# Mutating a nanobody against a Cryptosporangium response regulator

Our target is a response regulator receiver domain-containing protein from Cryptosporangium.

Target sequence: MTDGGGATGRSRRVLIVEDQPDLAALFTLQLQALGWRVDQVGTEAEAIQIAATEPPDAIIIDTLIPAADGQPLIDRLRAELAGRPCRLIISTIYEPSDFAGVDVDAVLTLPHHRAALEYALLAS

Starting nanobody, numbered sequentially rather than by an antibody scheme: DVQLQASGGGSVQAGGSLRLSCVASQNLFRFFLGGWYRQVPGSQRERVALIFDDDTLFAGSVEGRFTISRDNAKNSIYLQMNNLKPEDSAVYYCRAYKKHEYWGQGTQVTVSS

Here is the predicted structure of the unmutated complex.
């Protein structure tokens, strides 16, 4: 007896790893406009904890720099996600080629348009 | 050497308008987060308005009254402030952020009742 159209499904969740509050606010605006529920943490350690305890459908990481090896973070996040589907995206002021050795689903150079962000979140 | 120059402040009566300008010495605002912040003595700076690419965000207390825009040809951002209230009185600072953070020197806005 519940055949009526109705309640929307759960919004997909995205976690932003961003230590600058104003950038986090703008990313949240962009993602909410695309229909996502947005959580934010300021550190990679917090992101690992969330991946383990309340895994999101996507993680956008704005804390990596080219001089540091980002692959250990990515490996740790995938391990904590334990095979659950989750797109891992680097958001950066650097060139995508600077992260070519890091196994993520997309690299976006700031500033990104809403369309590019949507594509990165949904492409496979 | 990058510098931001804020201007356009002044004294107005409540209900009035002002337009603040922030000019960068280099082409910053095309690619940087741009913003306006304000501070009254004894308080921390608070966010007023942000612009990043085509997206904008405003503090709740100014939404609907203030608008922000960017002119990449002039390396500038602007804050249009309409229907001003005495509680909008503050020093207004512009900011540009990407890898590095740059602040203008501030411009005083005073709104009398």
């Amino acid at each position: 007896m519940t055949d009526g159209g109705g309640a929307t499904g759960r919004s997909r969740r995205v976690l932003i790893v961003e230590d600058q509050p104003d950038l986090a606010a703008l990313f949240t605006l962009q993602l909410q406009a695309l229909g996502w529920r947005v959580d934010q943490v300021g550190t990679e350690a917090e992101a690992i904890q969330i991946a383990a305890t309340e895994p999101p459908d996507a993680i956008i990481i704005d804390t990596l720099i080219p001089a540091a090896d980002g692959q250990p973070l990515i490996d740790r996040l995938r391990a904590e996600l334990a095979g659950r589907p989750c797109r891992l995206i680097i958001s950066t002021i650097y060139e995508p080629s600077d992260f070519a050795g890091v196994d993520v689903d997309a690299v976006l150079t700031l500033p990104h348009h809403r369309a590019a962000l949507e594509y990165a979140l949904l492409a496979s | 050497d990058v510098q931001l120059q804020a201007s356009g402040g002044g004294s107005v009566q409540a209900g009035g308008s002002l337009r603040l300008s922030c000019v960068a010495s280099q082409n910053l605002f095309r690619f940087f987060l741009g913003g306006w912040y304000r501070q009254v003595p004894g308080s921390q700076r608070e966010r007023v308005a942000l612009i990043f690419d085509d997206d904008t965000l405003f503090a709740g207390s100014v939404e609907g009254r203030f608008t922000i825009s960017r002119d990449n040809a002039k390396n500038s951002i602007y804050l249009q402030m309409n229907n001003l209230k005495p509680e909008d009185s503050a020093v207004y600072y512009c900011r540009a952020y990407k890898k590095h953070e740059y602040w203008g020197q501030g411009t005083q806005v005073t709104v009398s009742s």

Every structure and outcome here is a model's prediction, and none comes from an experiment.

## Trial 1: L57D

We begin with the starting design as our template, the best design so far. Its L57, in CDR2, rests against A25 on a target helix, and we make it aspartate.

Predicted engagement of the target wanes sharply, so the template stays. The variant cannot be placed on the target with confidence. A charge probably fares badly against the nonpolar side chain of an alanine.

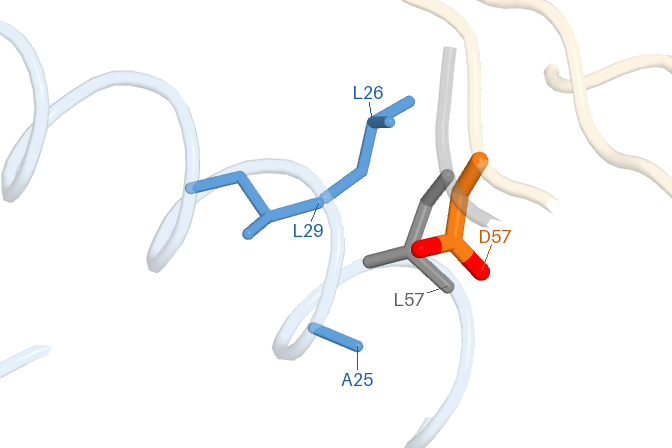
L57D beside target A25, L26 and L29, with the old side chain gray, the new one orange and target residues blue. Throughout, dashed lines are the polar contacts of just the one model drawn; the text counts only contacts that most of the models share.

## Trial 2: K98G

In CDR3, the binder's K98 leans on I93 in a target loop. Glycine removes that side chain.

The predicted outcome is an improvement, and K98G enters the template. G98 only grazes I93, but the binder's K99 gains a salt bridge to target E95, and its F52 reaches target H112 and H113. Some contacts with target D22 and L26 are lost. Perhaps a more flexible loop lets the binder settle better.

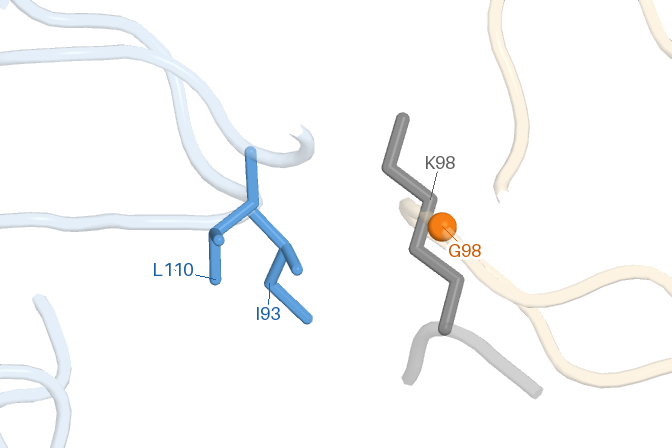
K98G with target I93 and L110.

## Trial 3: K99R

Next door, the binder's K99 now pairs with target E95. We try arginine.

Once K99R is made, the modelled interaction is essentially preserved, and we keep lysine. Arginine retains the salt bridge and adds a hydrogen bond to the backbone of target I93. Notice that an extra bond need not bring a gain.

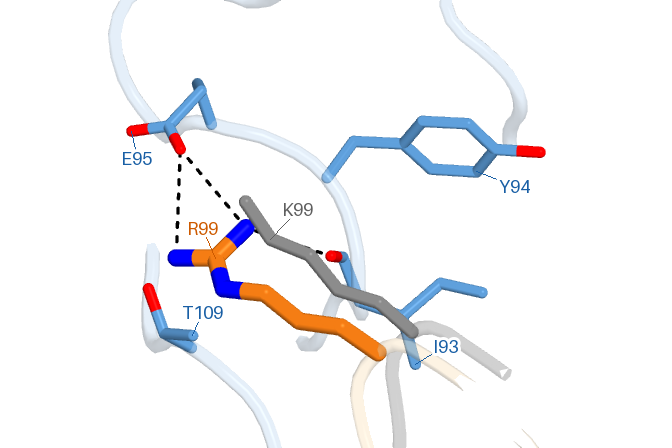
K99R with target I93, Y94, E95 and T109.

## Trial 4: Y97R

Still in CDR3, Y97 lies against the target's L23. It too becomes arginine.

The prediction is that Y97R may render the binder less potent than the template, so tyrosine stays. R97 still touches L23, and it also meets and hydrogen-bonds to target Q20. An aromatic ring is plausibly a better neighbor for leucine than a flexible, charged chain.

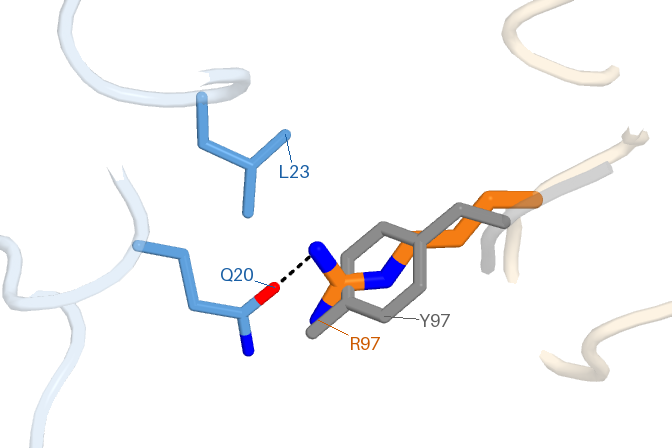
Y97R with target Q20 and L23.

## Trial 5: D53A

Back in CDR2, D53 touches H113 in a target loop and hydrogen-bonds to it. We trim it to alanine.

Binding-wise, the D53A variant is predicted to be improved, and it becomes the template. The hydrogen bond goes, but A53 nestles against target P111 and H113. The binder's L33 and L50 regain contact with the target helix, while some other contacts, including the K99 salt bridge, lapse. A methyl group may be easier to bury beside proline than a carboxylate, which must shed water.

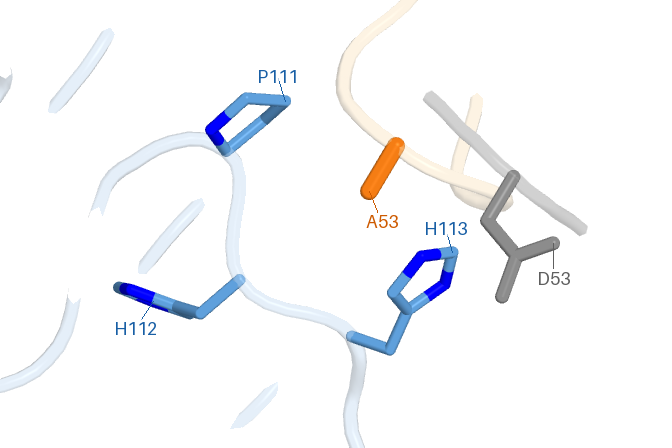
D53A with target P111, H112 and H113.

## Trial 6: K99R

On this template, the binder's K99 lies along target I93 and Y94. We try arginine in this new setting.

Predicted engagement persists about unchanged, and lysine remains. R99 touches I93 and loses Y94. In both settings, these long, positive side chains seem interchangeable.

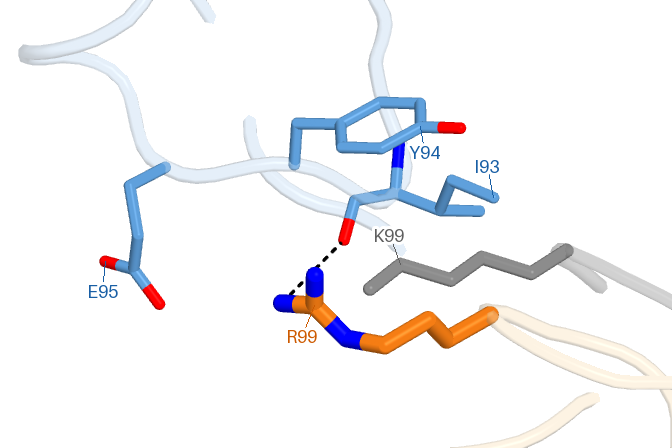
K99R with target I93, Y94 and E95.

## Trial 7: F52W

The binder's F52, in CDR2, sits among the target's helical L23, L26, F27 and Q30 and its loop residues L110 and P111. We enlarge it to tryptophan.

The computed outcome is a loss, so F52 stays. W52 keeps the leucines and the proline but loses F27 and Q30. The larger ring probably cannot seat itself as well in this mostly hydrophobic pocket.

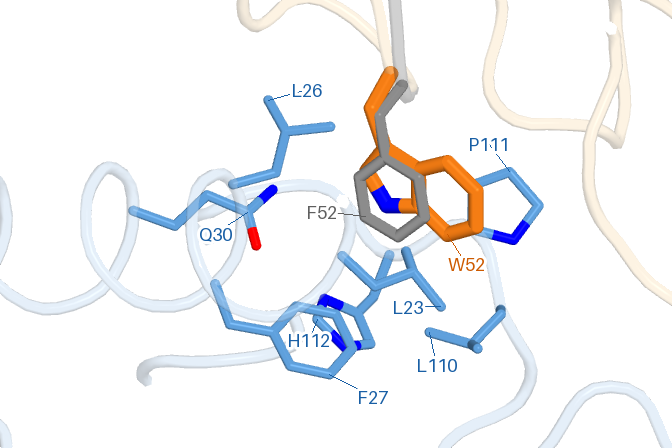
F52W with target L23, L26, F27, Q30, L110, P111 and H112.

## Trial 8: L50K

Nearby in CDR2, L50 presses against target D22 and L26. We substitute lysine.

Once L50K is made, the predicted interaction is severely undermined, and we keep the template. No reliable binding arrangement emerges. You might expect lysine to pair with D22, but the binder's R47 and R95 already do. Another positive charge, right beside L26, may be costly to bury.

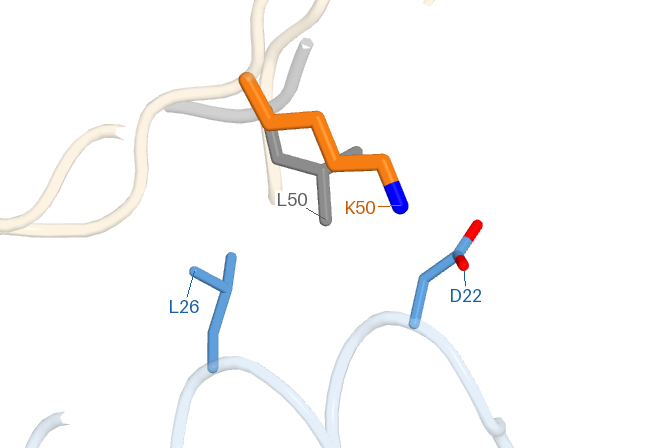
L50K with target D22 and L26.

## Trial 9: R95Y

The binder's R95, in CDR3, forms a salt bridge with target D22. We replace it with tyrosine.

By prediction, R95Y may leave the binder about equally potent, and arginine stays. Y95 lies against D22 and hydrogen-bonds to both it and target Q20. The framework's R47 also touches D22 more closely and bonds to the backbone of target P21. These contacts apparently offset the lost salt bridge.

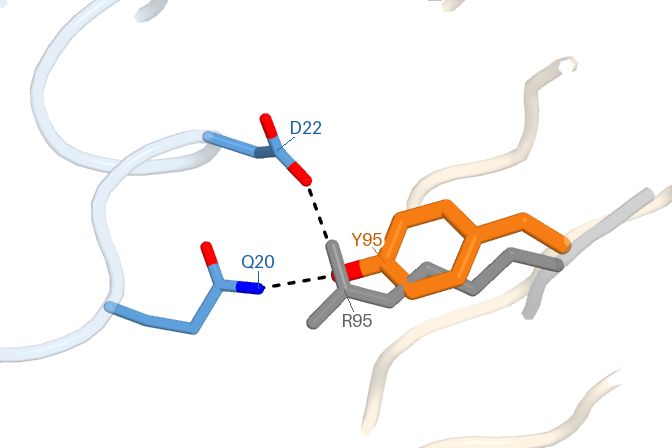
R95Y with target Q20 and D22.

## Trial 10: L57F

We return to the binder's L57, still against target A25, and try phenylalanine.

Binding-wise, the L57F variant is predicted to be badly impaired, so the template holds. F57 still touches A25, and the contacts do not explain so large a drop. With aspartate also faring poorly, I suspect this spot needs leucine's shape as well as its hydrophobicity.

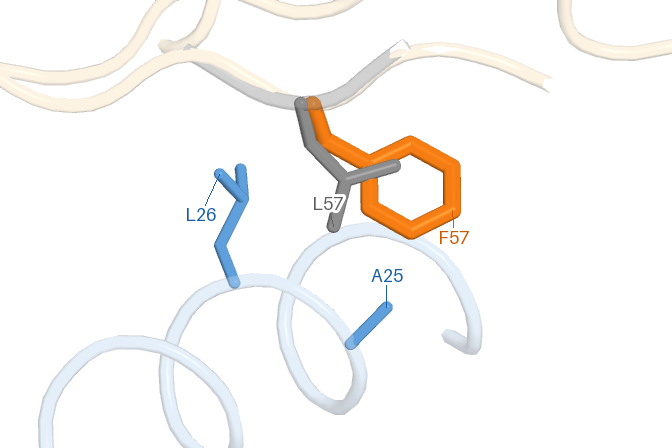
L57F with target A25 and L26.

## Trial 11: L50V

Now we shorten the binder's L50, which spans target D22 and L26, to valine.

Modelled engagement wanes, and we retain leucine. V50 keeps L26 but no longer reaches D22. Valine is suitably nonpolar, yet probably too short to fill the space.

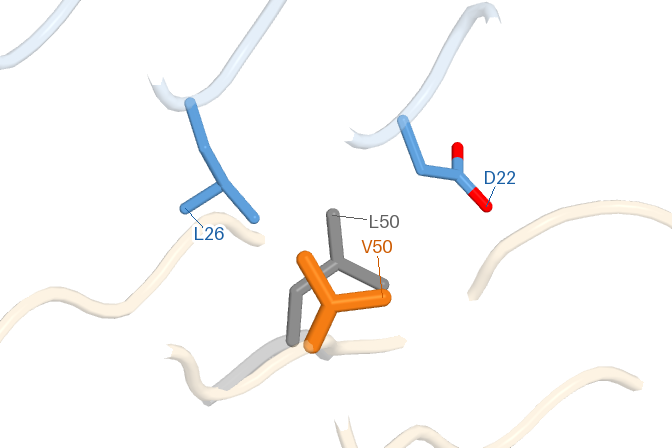
L50V with target D22 and L26.

## Trial 12: F52G

Here we strip the binder's F52 to glycine, taking its ring from between the target's L23–Q30 stretch and L110–P111 loop.

The expected outcome is a loss, and the template is unchanged. G52 only brushes target L26 and P111. The binder's D54 gains contacts with target H113 and the R114 backbone, but these seemingly cannot make up for an empty pocket.

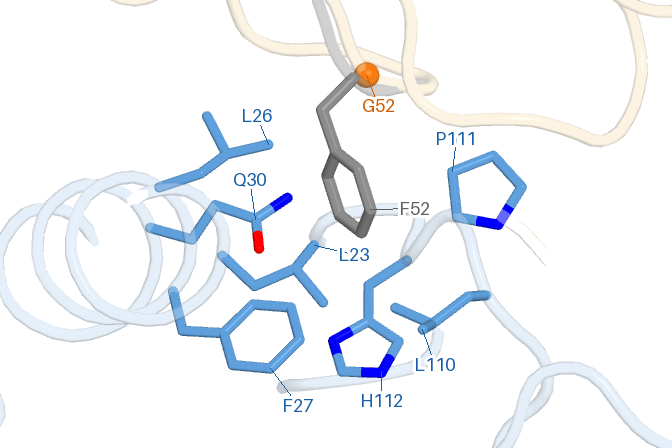
F52G with target L23, L26, F27, Q30, L110, P111 and H112.

## Trial 13: L50W

We next put tryptophan in place of the binder's L50, against target D22 and L26.

With L50W made, the computed interaction is greatly undermined, so leucine stays. The model finds no convincing way to dock this variant, likely because the bulky ring crowds the helix. Taken with lysine and valine, this suggests a snug site for a medium-sized hydrophobic residue.

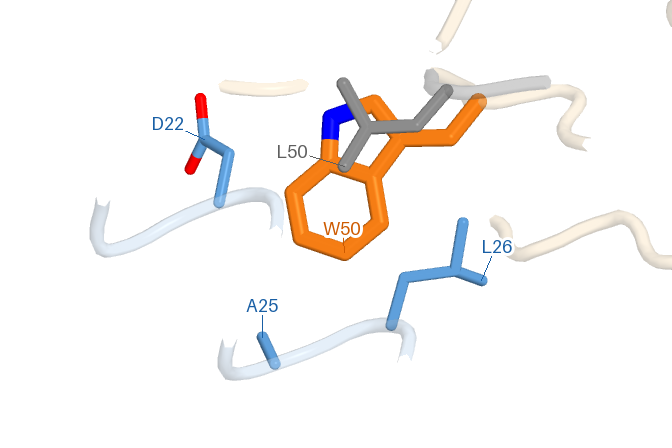
L50W with target D22, A25 and L26.

## Trial 14: F52S

Serine now replaces the binder's F52, whose ring touches target L23, L26, F27, Q30, L110 and P111.

The model suggests F52S may render the binder less potent, and we keep the template. S52 contacts only L26, while the binder's L33 and L50 lose contact with target D22 and L26, respectively. A small polar group presumably leaves the pocket unfilled.

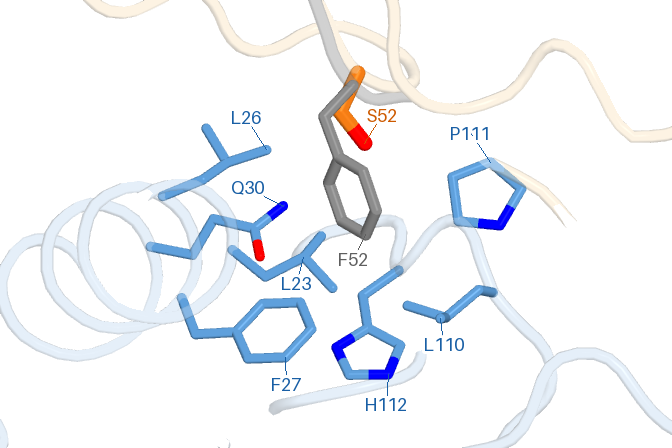
F52S with target L23, L26, F27, Q30, L110, P111 and H112.

## Trial 15: D54E

In CDR2, D54 hydrogen-bonds to target H113. We lengthen it to glutamate.

Binding-wise, the D54E variant is predicted to be about unchanged, so aspartate stays. E54 keeps that bond, lies against H113 and reaches the backbone of target R114. Either acid appears to serve here.

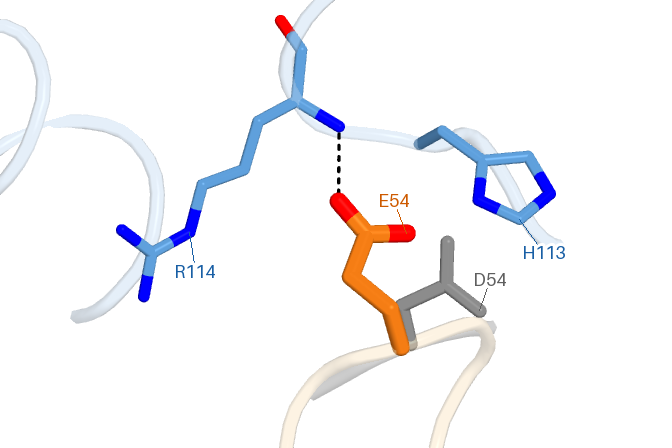
D54E with target H113 and R114.

## Trial 16: R30V

Over in CDR1, the binder's R30 merely skims target P111. We change it to valine.

Predicted engagement persists much as before, and the mutation is not adopted. V30 is just as marginal to P111, which probably explains why such different chemistry matters so little.

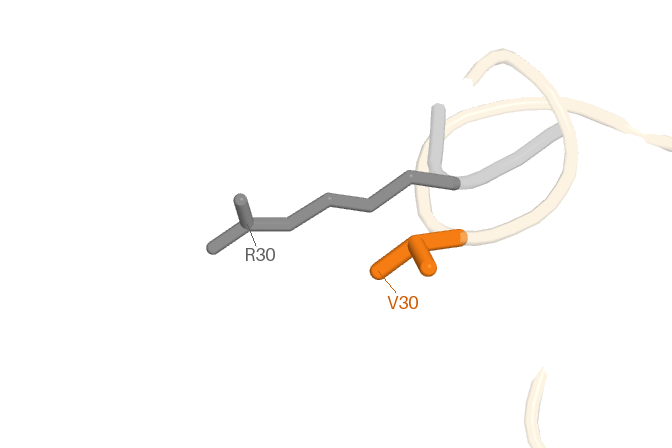
R30V, with no target residue near enough to draw.

## Trial 17: G34L

Also in CDR1, G34 has no lasting contact with the target. We give it a leucine side chain.

The predicted outcome is an improvement, and G34L joins the template. L34 makes no lasting contact either. Instead, the binder's F32 gains target L23, I93 and L110, while its L33 leaves target D22, L23 and L26. The effect looks indirect: leucine may reshape CDR1 so that an aromatic ring faces the hydrophobic patch.

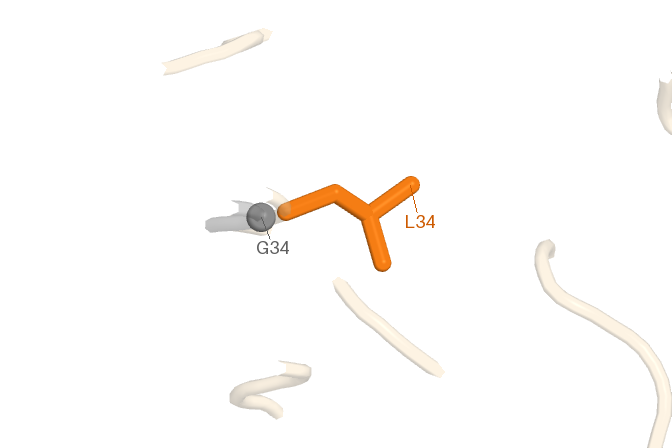
G34L, with no target residue close enough to show.

## Trial 18: T56V

The binder's T56, in CDR2, makes only glancing contact with target L29. Valine swaps its hydroxyl for a methyl.

Once T56V is made, the expected interaction is roughly preserved, and threonine stays. V56 remains at the fringe of L29, probably too far away for added hydrophobicity to count.

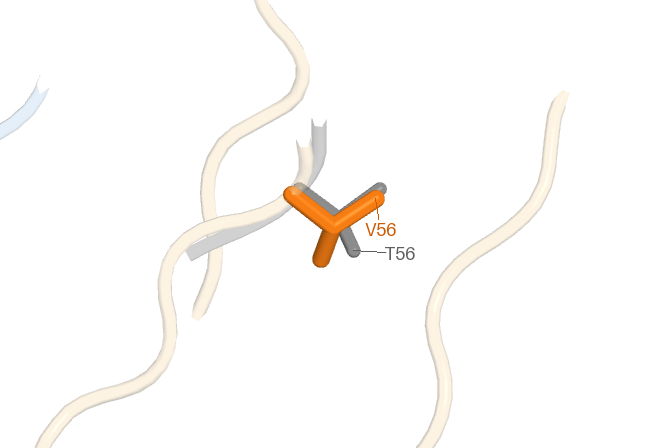
T56V with the neighboring part of the interface.

## Trial 19: F52N

The binder's F52 now touches target H112 along with L23, L26, F27, Q30, L110 and P111. We try asparagine.

The prediction is that F52N may render the binder far less potent, so the template stands. N52 retains only L26, and the binder's F32 loses target L23. A polar amide likely suits this pocket poorly. Because the template has changed, we cannot directly rank it against glycine or serine.

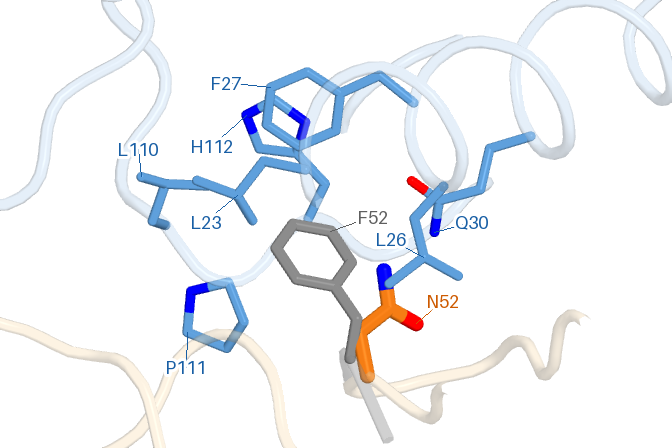
F52N with target L23, L26, F27, Q30, L110, P111 and H112.

## The resulting design

Our best design carries G34L, D53A and K98G. It is predicted to bind far better than the start, with a confidently modelled interface.

Final sequence: DVQLQASGGGSVQAGGSLRLSCVASQNLFRFFLLGWYRQVPGSQRERVALIFADDTLFAGSVEGRFTISRDNAKNSIYLQMNNLKPEDSAVYYCRAYGKHEYWGQGTQVTVSS

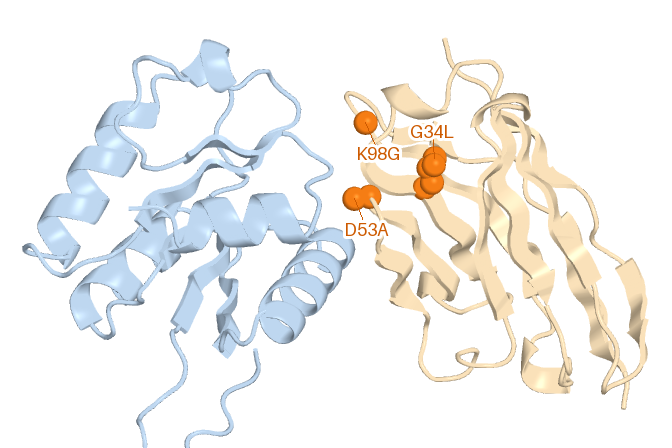
The final complex, with the target pale blue, the binder pale orange and side chains that differ from the start as orange spheres.

## What this target wants

The predictions favor a hydrophobic center. The binder's F52 fills the pocket between the target's L23–Q30 stretch and L110–H112 loop, and F32 covers target L23, I93, L110 and P111. Leucines at binder positions 50 and 57 follow the helix from D22 to L29.

Polar contacts surround that center. The binder's Y37, R47 and R95 hold target D22, although tyrosine also serves at 95. Its Y97 bonds to target Q20, D54 to H113, and D55 to Q30 and R114. Of these, Y37, R47 and D55 are untested by mutation.

The predictions also favor small residues at binder positions 53 and 98, and leucine at 34, apparently for loop shape. The changes tried at 30, 54, 56 and 99 make little difference. What they argue against is charge or aromatic bulk at 50 and 57, a shorter side chain at 50, arginine at 97, and anything smaller, more polar or larger than phenylalanine at 52.